Editing a nanobody against an AraC/XylS-type helix-turn-helix protein

The target is a protein from PVC group bacteria with an AraC/XylS-type helix-turn-helix domain, a fold that typically binds DNA. The site is a largely helical surface, with a hydrophobic patch beside a more polar stretch.

Target sequence: MTSYGINDNEKSAFAGCSPLRPDTKIRHVEIVARLVERIHQQPGFFQRRGDIAFEALMSPAHFTRVFKSVTGQTPQNHLTEAKKQHSCELLGNPNLRIKQISARCGFVNQNHFSAWFKKQTGQSPSQFRAALRRI

Starting nanobody: QVQLVESGGGLVQAGGSLRLSCGASGTFLFNIEYGWYRQASGKQRELVASILFIVLEEYADSVKGRFTISRDNAKNTVYLQMNSLKPEDTAVYYCKAKRTGFGRGLDYWGQGTQVTVSS

In silico complex, binder last:
């Protein structure tokens, strides 16, 4: 039923007419914007696209289509980039040990973080930190 | 850190067209919204057009049908196509990006580019 209800009970007093609902595109943009913000605030909270899709109350396949239609990128690529930037920012802080950074980025151990970071950036976390020339 | 650099401004006759470009440094994925603003001499800066992600465009009433905002993620660039220009479009045009990221959302502004429309 689209917007029916003509009788005295329906939205008949048009002074009290219900607001129009946003279309599906606007709703998808709102969901994606909220999730993008959450990913960037706490990228270590999410391990894979399925965790993000769960937050959206969507199947992973449907979420991937929606996310890509809004942002132009897959959720997994976006999460990977967010974790990479988060890692690089934390590595710029000399008071944080690599083990602490690994844990904050959501990795189960430093070895997994180091392997992943080198795959993403071409350098180990220690090499990246040294190259920032912290003095 | 994000830097925005506008280009494409200049002098043009009324009825003419210009295309402004805004190049962004850094990762484009985290800039969730871009806007073009303009400020005429002695006036407050006003929104001209914005684009949220790649899908939702908004325009000031004074430019609807004449201006088009677009975004090219591969080039890290946002455009403003300005057609049927009028003398009242004369202003400094600024690019703005709304970035989300680690623990904060930040607004970034470019330096501006002058657009002058002669009658």
């Amino acid at each position: 039923m689209t917007s029916y209800g003509i009788n005295d009970n329906e939205k008949s007093a048009f002074a009290g007419c219900s607001p129009l609902r946003p279309d599906t595109k606007i709703r998808h943009v709102e969901i994606v914007a909220r999730l993008v913000e959450r990913i960037h605030q706490q990228p270590g909270f999410f391990q894979r696209r399925g965790d993000i899709a769960f937050e959206a109350l969507m199947s992973p396949a449907h979420f991937t289509r929606v996310f890509k239609s809004v942002t132009g990128q897959t959720p997994q690529n976006h999460l990977t980039e967010a974790k990479k930037q988060h890692s690089c920012e934390l590595l710029g802080n000399p008071n944080l040990r690599i083990k602490q950074i690994s844990a904050r980025c959501g990795f189960v151990n430093q070895n997994h973080f180091s392997a992943w970071f080198k795959k993403q950036t071409g350098q180990s976390p220690s090499q990246f930190r040294a190259a920032l020339r912290r003095i | 850190q994000v830097q925005l650099v506008e280009s494409g401004g200049g002098l043009v006759q009324a009825g003419g067209s210009l295309r402004l470009s805004c190049g962004a440094s850094g990762t484009f994925l985290f800039n969730i919204e871009y806007g073009w603003y303009r400020q005429a001499s002695g006036k407050q800066r006003e929104l001209v057009a914005s684009i949220l992600f790649i899908v939702l465009e908004e325009y000031a009433d004074s430019v609807k049908g004449r201006f088009t905002i677009s975004r090219d993620n591969a080039k890290n660039t946002v455009y403003l196509q300005m057609n049927s220009l009028k003398p009242e479009d004369t202003a400094v045009y600024y690019c703005k990006a709304k970035r989300t990221g680690f623990g904060r959302g930040l607004d970034y502004w470019g330096q501006g580019t002058q657009v002058t429309v002669s009658s």

Numbering runs sequentially along each chain, without an antibody scheme. In the starting model, the binder's CDR2 covers the hydrophobic patch of target V29, A33, V36, V70 and T71, while CDR1 and CDR3 reach the polar stretch around target H40, Q85 and E89. All structures and binding outcomes here are predictions, with no measured affinities behind them. Each step makes its swaps in the running best and is compared with it.

1. R99T and F102D, both in CDR3, leave predicted affinity about level. Binder R99 only grazes target Q85, while F102 rests against target H86 and E89; neither replacement holds a lasting contact. The binder repositions, loosening CDR1 but gaining contacts with target Y4 and G5, which may offset the losses. The starting design remains the running best.

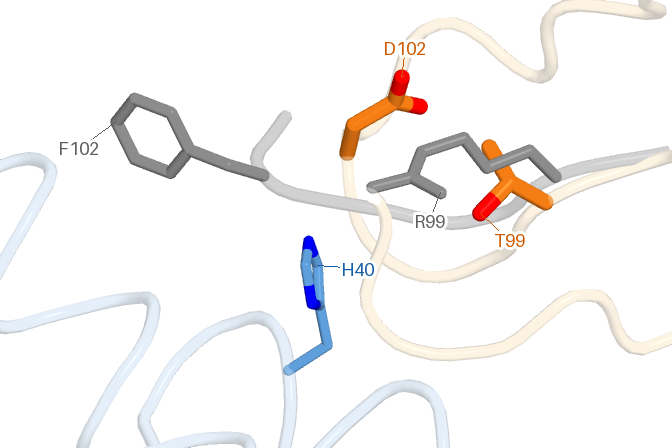
R99T and F102D near target H40, with the old binder laid onto the new pose, old side chains in gray, new ones in orange and target residues in blue. Only one of the repeated predictions is pictured each time, with dashes for its possible hydrogen bonds; only those that persist from model to model count as bonds in the text.

2. L56V in CDR2 and F102V in CDR3 come out behind in the prediction. Binder L56 lies against target K25 and V29, whereas the shorter valine only brushes V29. V102 lets go of target H86 and E89, and the binder moves. Since step 1 tolerates losing those contacts, the shortened residue 56 is the likelier cost. Neither swap is kept.

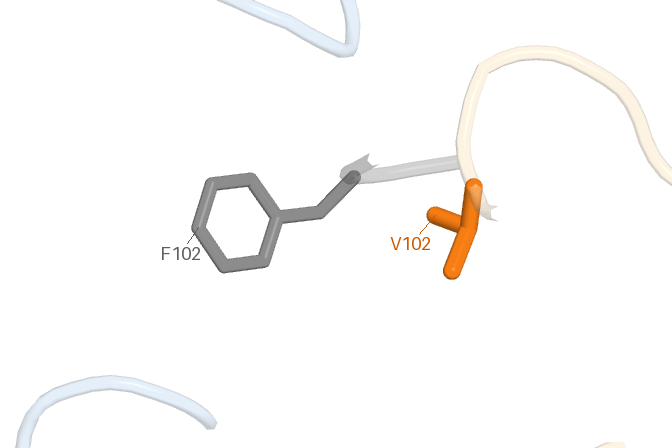
F102V, with the old binder laid onto the new pose and no target residue close enough to draw.

3. F30Y in CDR1 and I54Y in CDR2 are strongly disfavored by the calculation. Binder F30 sits among target H40, H78, E81, A82 and Q85. Binder I54 touches target V70 and T71 and shares a backbone hydrogen bond with V70. The variant cannot be placed reliably, so crowding by either tyrosine is only a guess. Both are dropped.

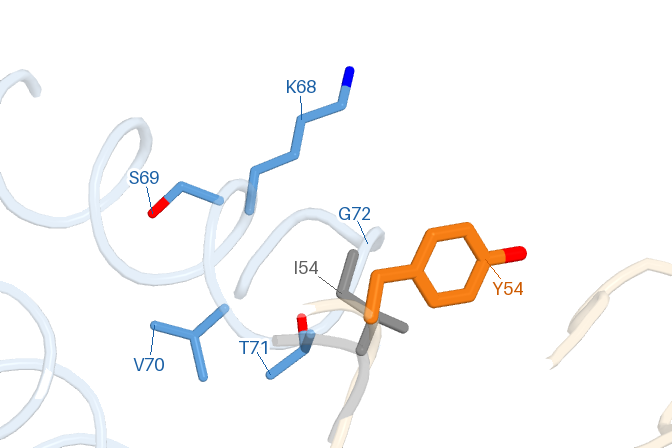
I54Y beside target S69, V70 and T71, with the variant laid onto the earlier design's pose.

4. With I32S in CDR1 and G101A in CDR3, predicted affinity falls. Serine gives up I32's faint contact with target V36. Alanine meets target E37, where glycine only skimmed H40 and Q41, and binder N31 gains a hydrogen bond to E37. However, the binder resettles and its L29 and F30 lose contacts, which may outweigh these gains. The running best stands.

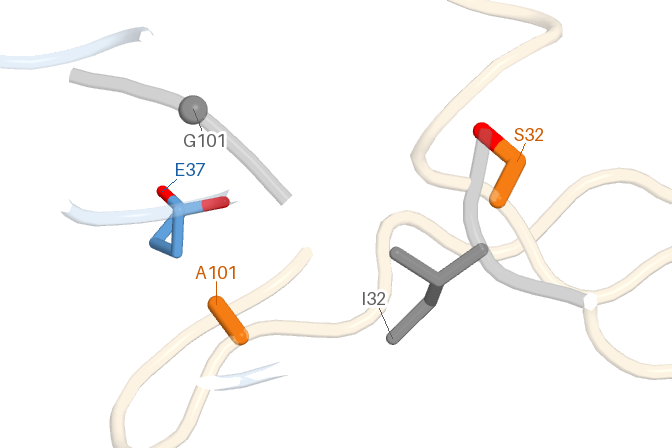
G101A and I32S with target E37, the old binder laid onto the new pose.

5. V55W in CDR2 and T100L in CDR3 are predicted to destabilize the complex severely. Beforehand, binder V55 leans on target V70 and binder T100 on target H40; afterward, no trustworthy arrangement emerges. Both replacements are larger, and the bulky tryptophan may not fit beside the hydrophobic patch, but their effects cannot be separated. The pair is discarded.

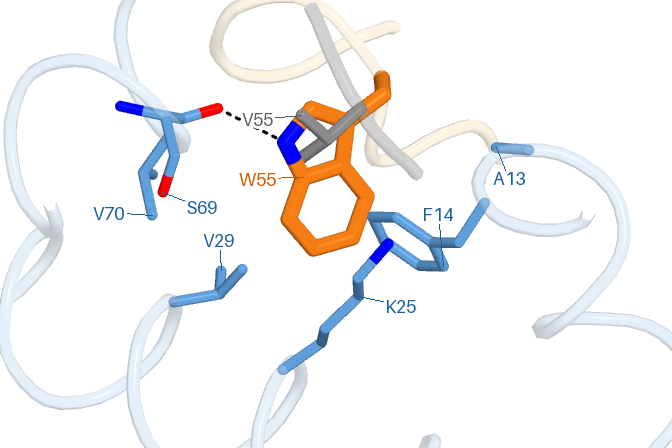
V55W with target K25, V29, S69 and V70.

6. L52I and F53W, neighbors in CDR2, are predicted to bind far worse. Binder L52 touches target V29, and F53 nestles among target V29, A33, V36, V70 and T71. The model is too uncertain to show new contacts. A larger ring or a branch nearer the backbone could plausibly spoil a close hydrophobic fit. Neither goes forward.

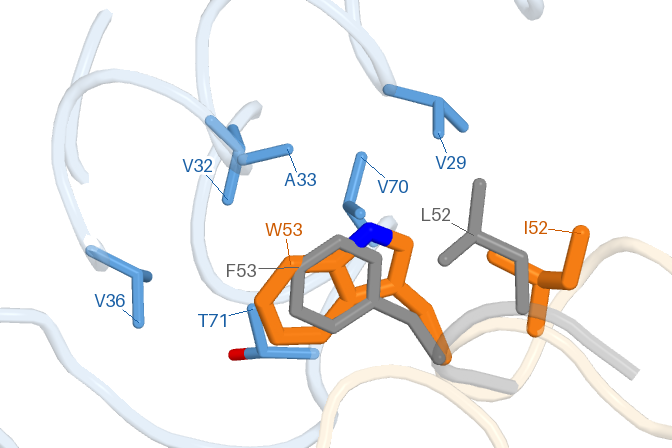
F53W and L52I with target V29, A33, V36, V70 and T71.

7. T27D in CDR1 and F102T in CDR3 make little difference to the prediction. Binder residue 27 has no persistent contact before or after, and T102 abandons target H86 and E89. As the binder shifts, its F30 trades target H40 and E81 for V36 and T71, L29 leaves target Q73, and F28 reaches target Q85. These exchanges seem to balance, and the running best is unchanged.

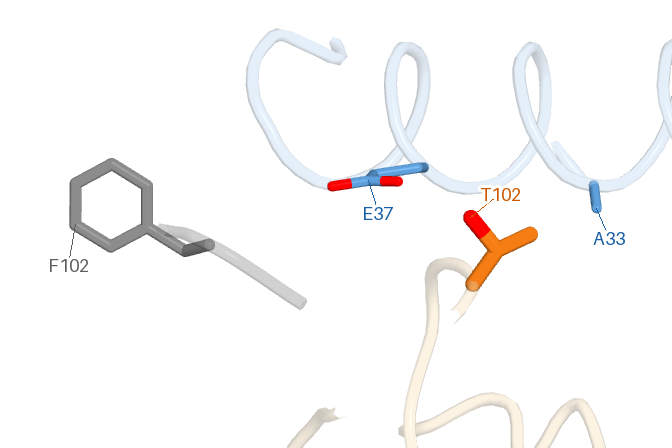
F102T with target A33 and E37, the old binder laid onto the new pose.

8. F53W in CDR2, now with R99Y in CDR3, comes out far behind in the prediction. Binder F53's hydrophobic contacts and R99's slight touch on target Q85 give way to an unreliable model. Tryptophan is common to this step and step 6, suggesting that it is too large for the patch, although it is never tested alone. Both swaps are set aside.

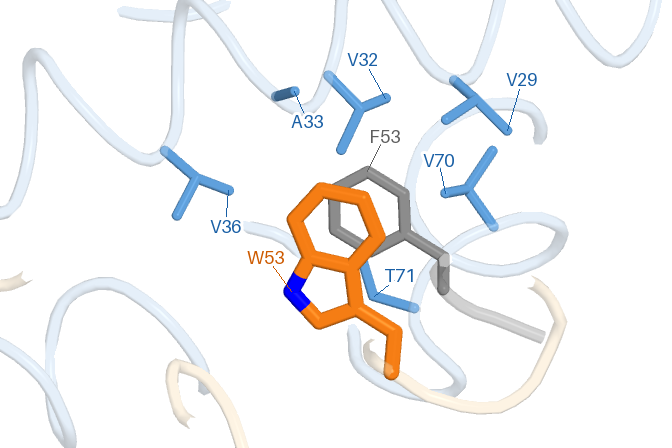
F53W with target V29, V32, A33, V36, V70 and T71.

9. T100S and F102Y in CDR3 are neither favored nor disfavored by the calculation. Serine keeps threonine's contact with target H40 and adds a hydrogen bond to target E37. Tyrosine keeps phenylalanine's contacts with target H86 and E89 and hydrogen-bonds to H86, while binder L29 loses target Q73. Exposed hydrogen bonds compete with water, which may explain why they add so little. The starting design stays.

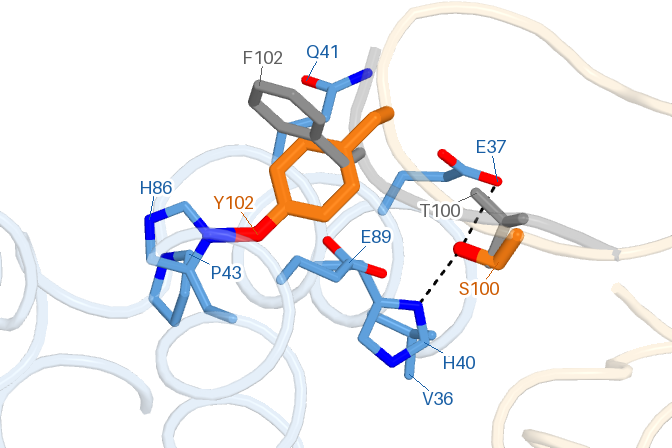
F102Y and T100S with target E37, H40, H86 and E89, the old binder laid onto the new pose.

10. Predicted affinity falls sharply with F53L and I54S in CDR2. The original pair covers the hydrophobic patch, including target V70 and T71, but the variant has no dependable placement. Both side chains shrink and one becomes polar, so the loss of buried hydrophobic surface is a plausible cause. Neither is retained.

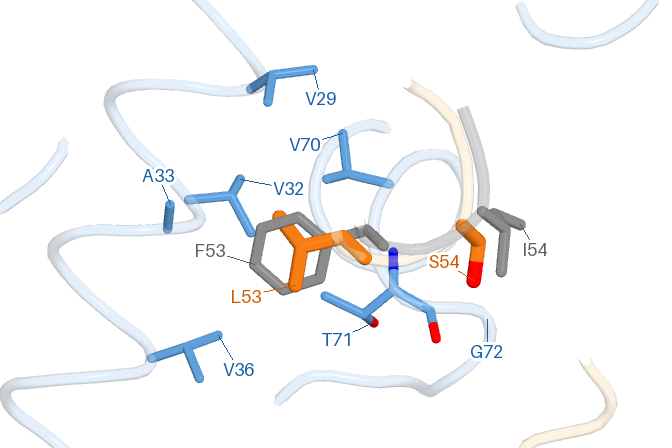
F53L and I54S with target V29, A33, V36, V70 and T71.

11. F53L and I54L, at the same CDR2 positions, are predicted to bind worse. Binder L53 retains target A33 and V70 but loses V29, V36 and T71. L54 preserves isoleucine's contacts and backbone bond. The binder tilts, gaining some hydrophobic contacts while L29 and F30 lose others. Leucine apparently fills the patch less fully than phenylalanine, though residue 54 may also contribute. The swaps are not kept.

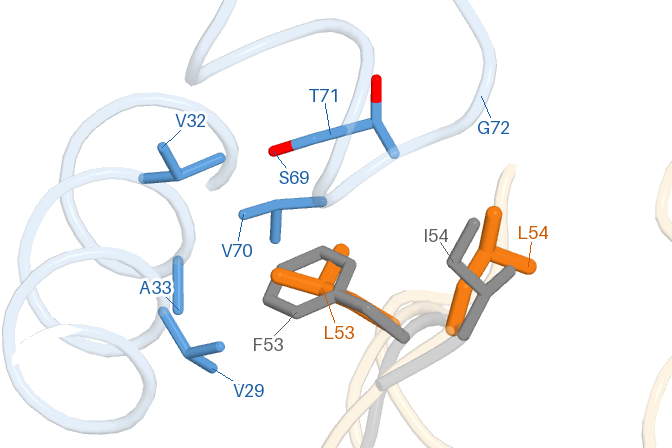
F53L and I54L with target V29, A33, V70 and T71.

12. L29G in CDR1 and F102H in CDR3 come out ahead in the prediction. Binder residue 29 gives up leucine's contacts with target Q73 and E81, and its backbone now hydrogen-bonds to target Q85. H102 leaves target H86 but hydrogen-bonds to E89, a natural partner for histidine. In the adjusted pose, binder F30 exchanges target E81, A82 and Q85 for V36, and T100 reaches target E37. Glycine's flexibility and histidine's polarity may both help, and the pair becomes the running best.

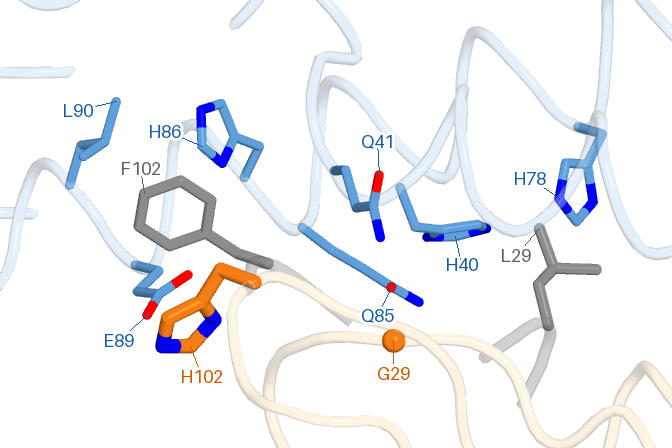
F102H and L29G with target H40, Q85, H86 and E89.

13. G29A in CDR1 and I54L in CDR2 are heavily disfavored by the calculation. Alanine loses glycine's backbone bond to target Q85, perhaps because its methyl group restricts the loop. L54 keeps the backbone bond to target V70 and contact with T71, but loses I54's packing against V70 and a backbone bond to target N7. Binder F28 gains target C88, while F30 loses H40 and T100 loses E37. The step 12 design stays.

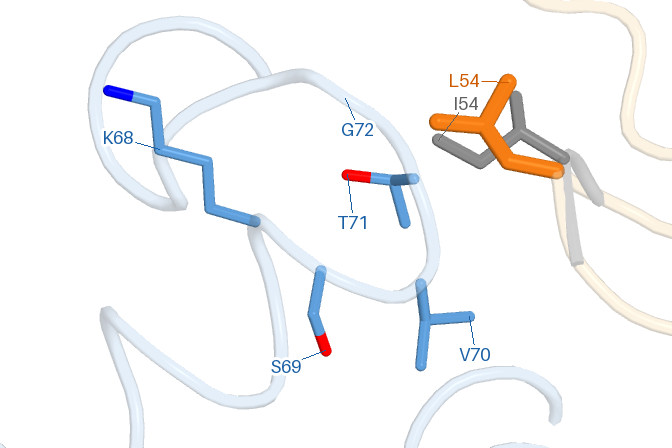
I54L with target S69, V70, T71 and G72.

14. F53L and L56I in CDR2 send predicted affinity steeply down. In the running best, binder F53 also reaches target V32, and L56 touches target Y4 and V29. The variant yields no credible complex to inspect. The result fits earlier losses with leucine at 53 and a beta-branched residue at 56, without isolating either. Both are rejected.

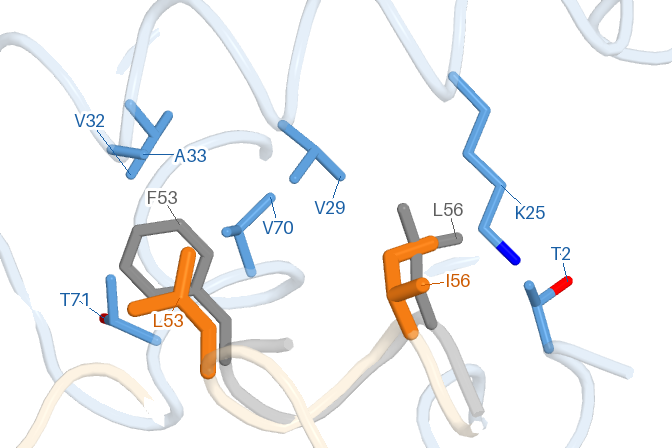
F53L and L56I with target K25, V29, A33, V70 and T71.

15. T100V and G101S in CDR3 are predicted to stabilize the complex. Valine, similar to threonine in shape but nonpolar, keeps target E37 and loses H40. Serine makes no lasting contact where glycine brushed target E37, H40 and Q41. Binder I54 gains target S69. These small changes do not clearly explain the gain, but both swaps join the running best.

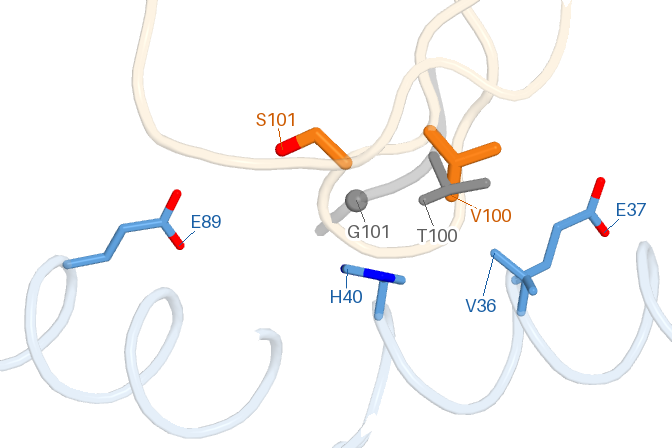
T100V and G101S with target V36, E37, H40 and E89.

16. I54L in CDR2 and R104G in CDR3 are predicted to bind much worse. Binder I54 contacts target S69, V70 and T71, whereas R104 has no regular partner, and the variant's position is unresolved. Every step containing I54L falls behind, suggesting that isoleucine's shape matters, though glycine could also loosen CDR3. Neither swap is carried forward.

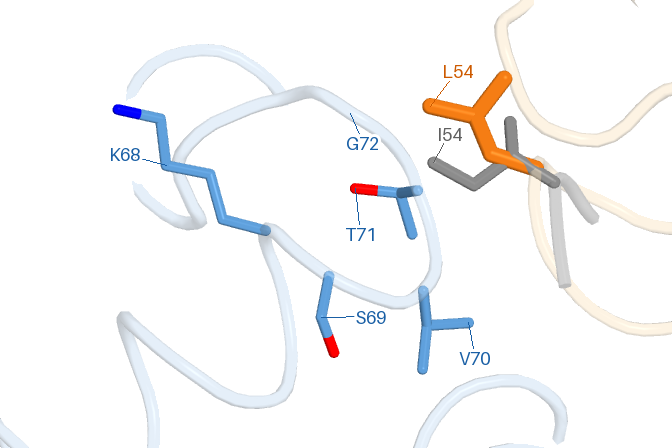
I54L with target K68, S69, V70 and T71.

The overall best is the step 15 design, carrying L29G, T100V, G101S and F102H. It is predicted to bind far better than the start, with a moderately confident interface.

Final sequence: QVQLVESGGGLVQAGGSLRLSCGASGTFGFNIEYGWYRQASGKQRELVASILFIVLEEYADSVKGRFTISRDNAKNTVYLQMNSLKPEDTAVYYCKAKRVSHGRGLDYWGQGTQVTVSS

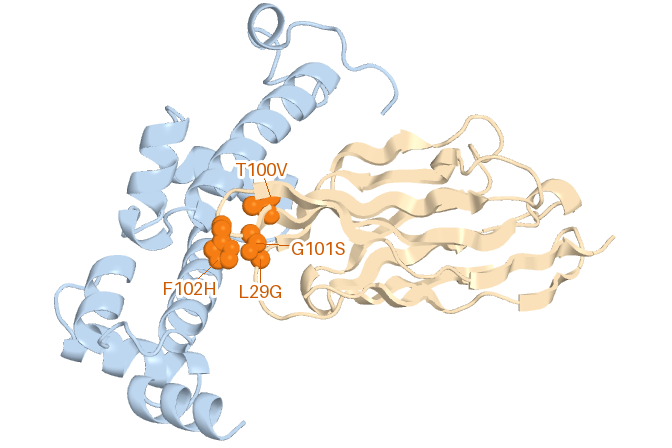
The final complex, with the target in pale blue, the binder in pale orange and side chains that differ from the start as orange spheres.

The predictions favor an intact hydrophobic CDR2. Binder F53 supplies an aromatic ring for target V29, V32, A33, V36, V70 and T71, and I54 fits against target S69 to T71 with a backbone bond to V70. Binder L52, V55 and L56 add aliphatic contacts around them, and framework N73 hydrogen-bonds to the backbone of target T71.

On the polar side, the calculations favor glycine at binder 29, bonding through its backbone to target Q85, between aromatic F28 on target Q85 and E89 and F30 on target H40 and H78. In CDR3 they favor a compact V100 against target E37, alongside S101, and histidine at 102, which hydrogen-bonds to target E89 and the backbone of H40.

Because all swaps come in pairs, each preference is an inference. The predictions argue most consistently against enlarging, shrinking or rebranching the side chains at binder 52 to 56, and they do not reward extra hydrogen bonds in every case.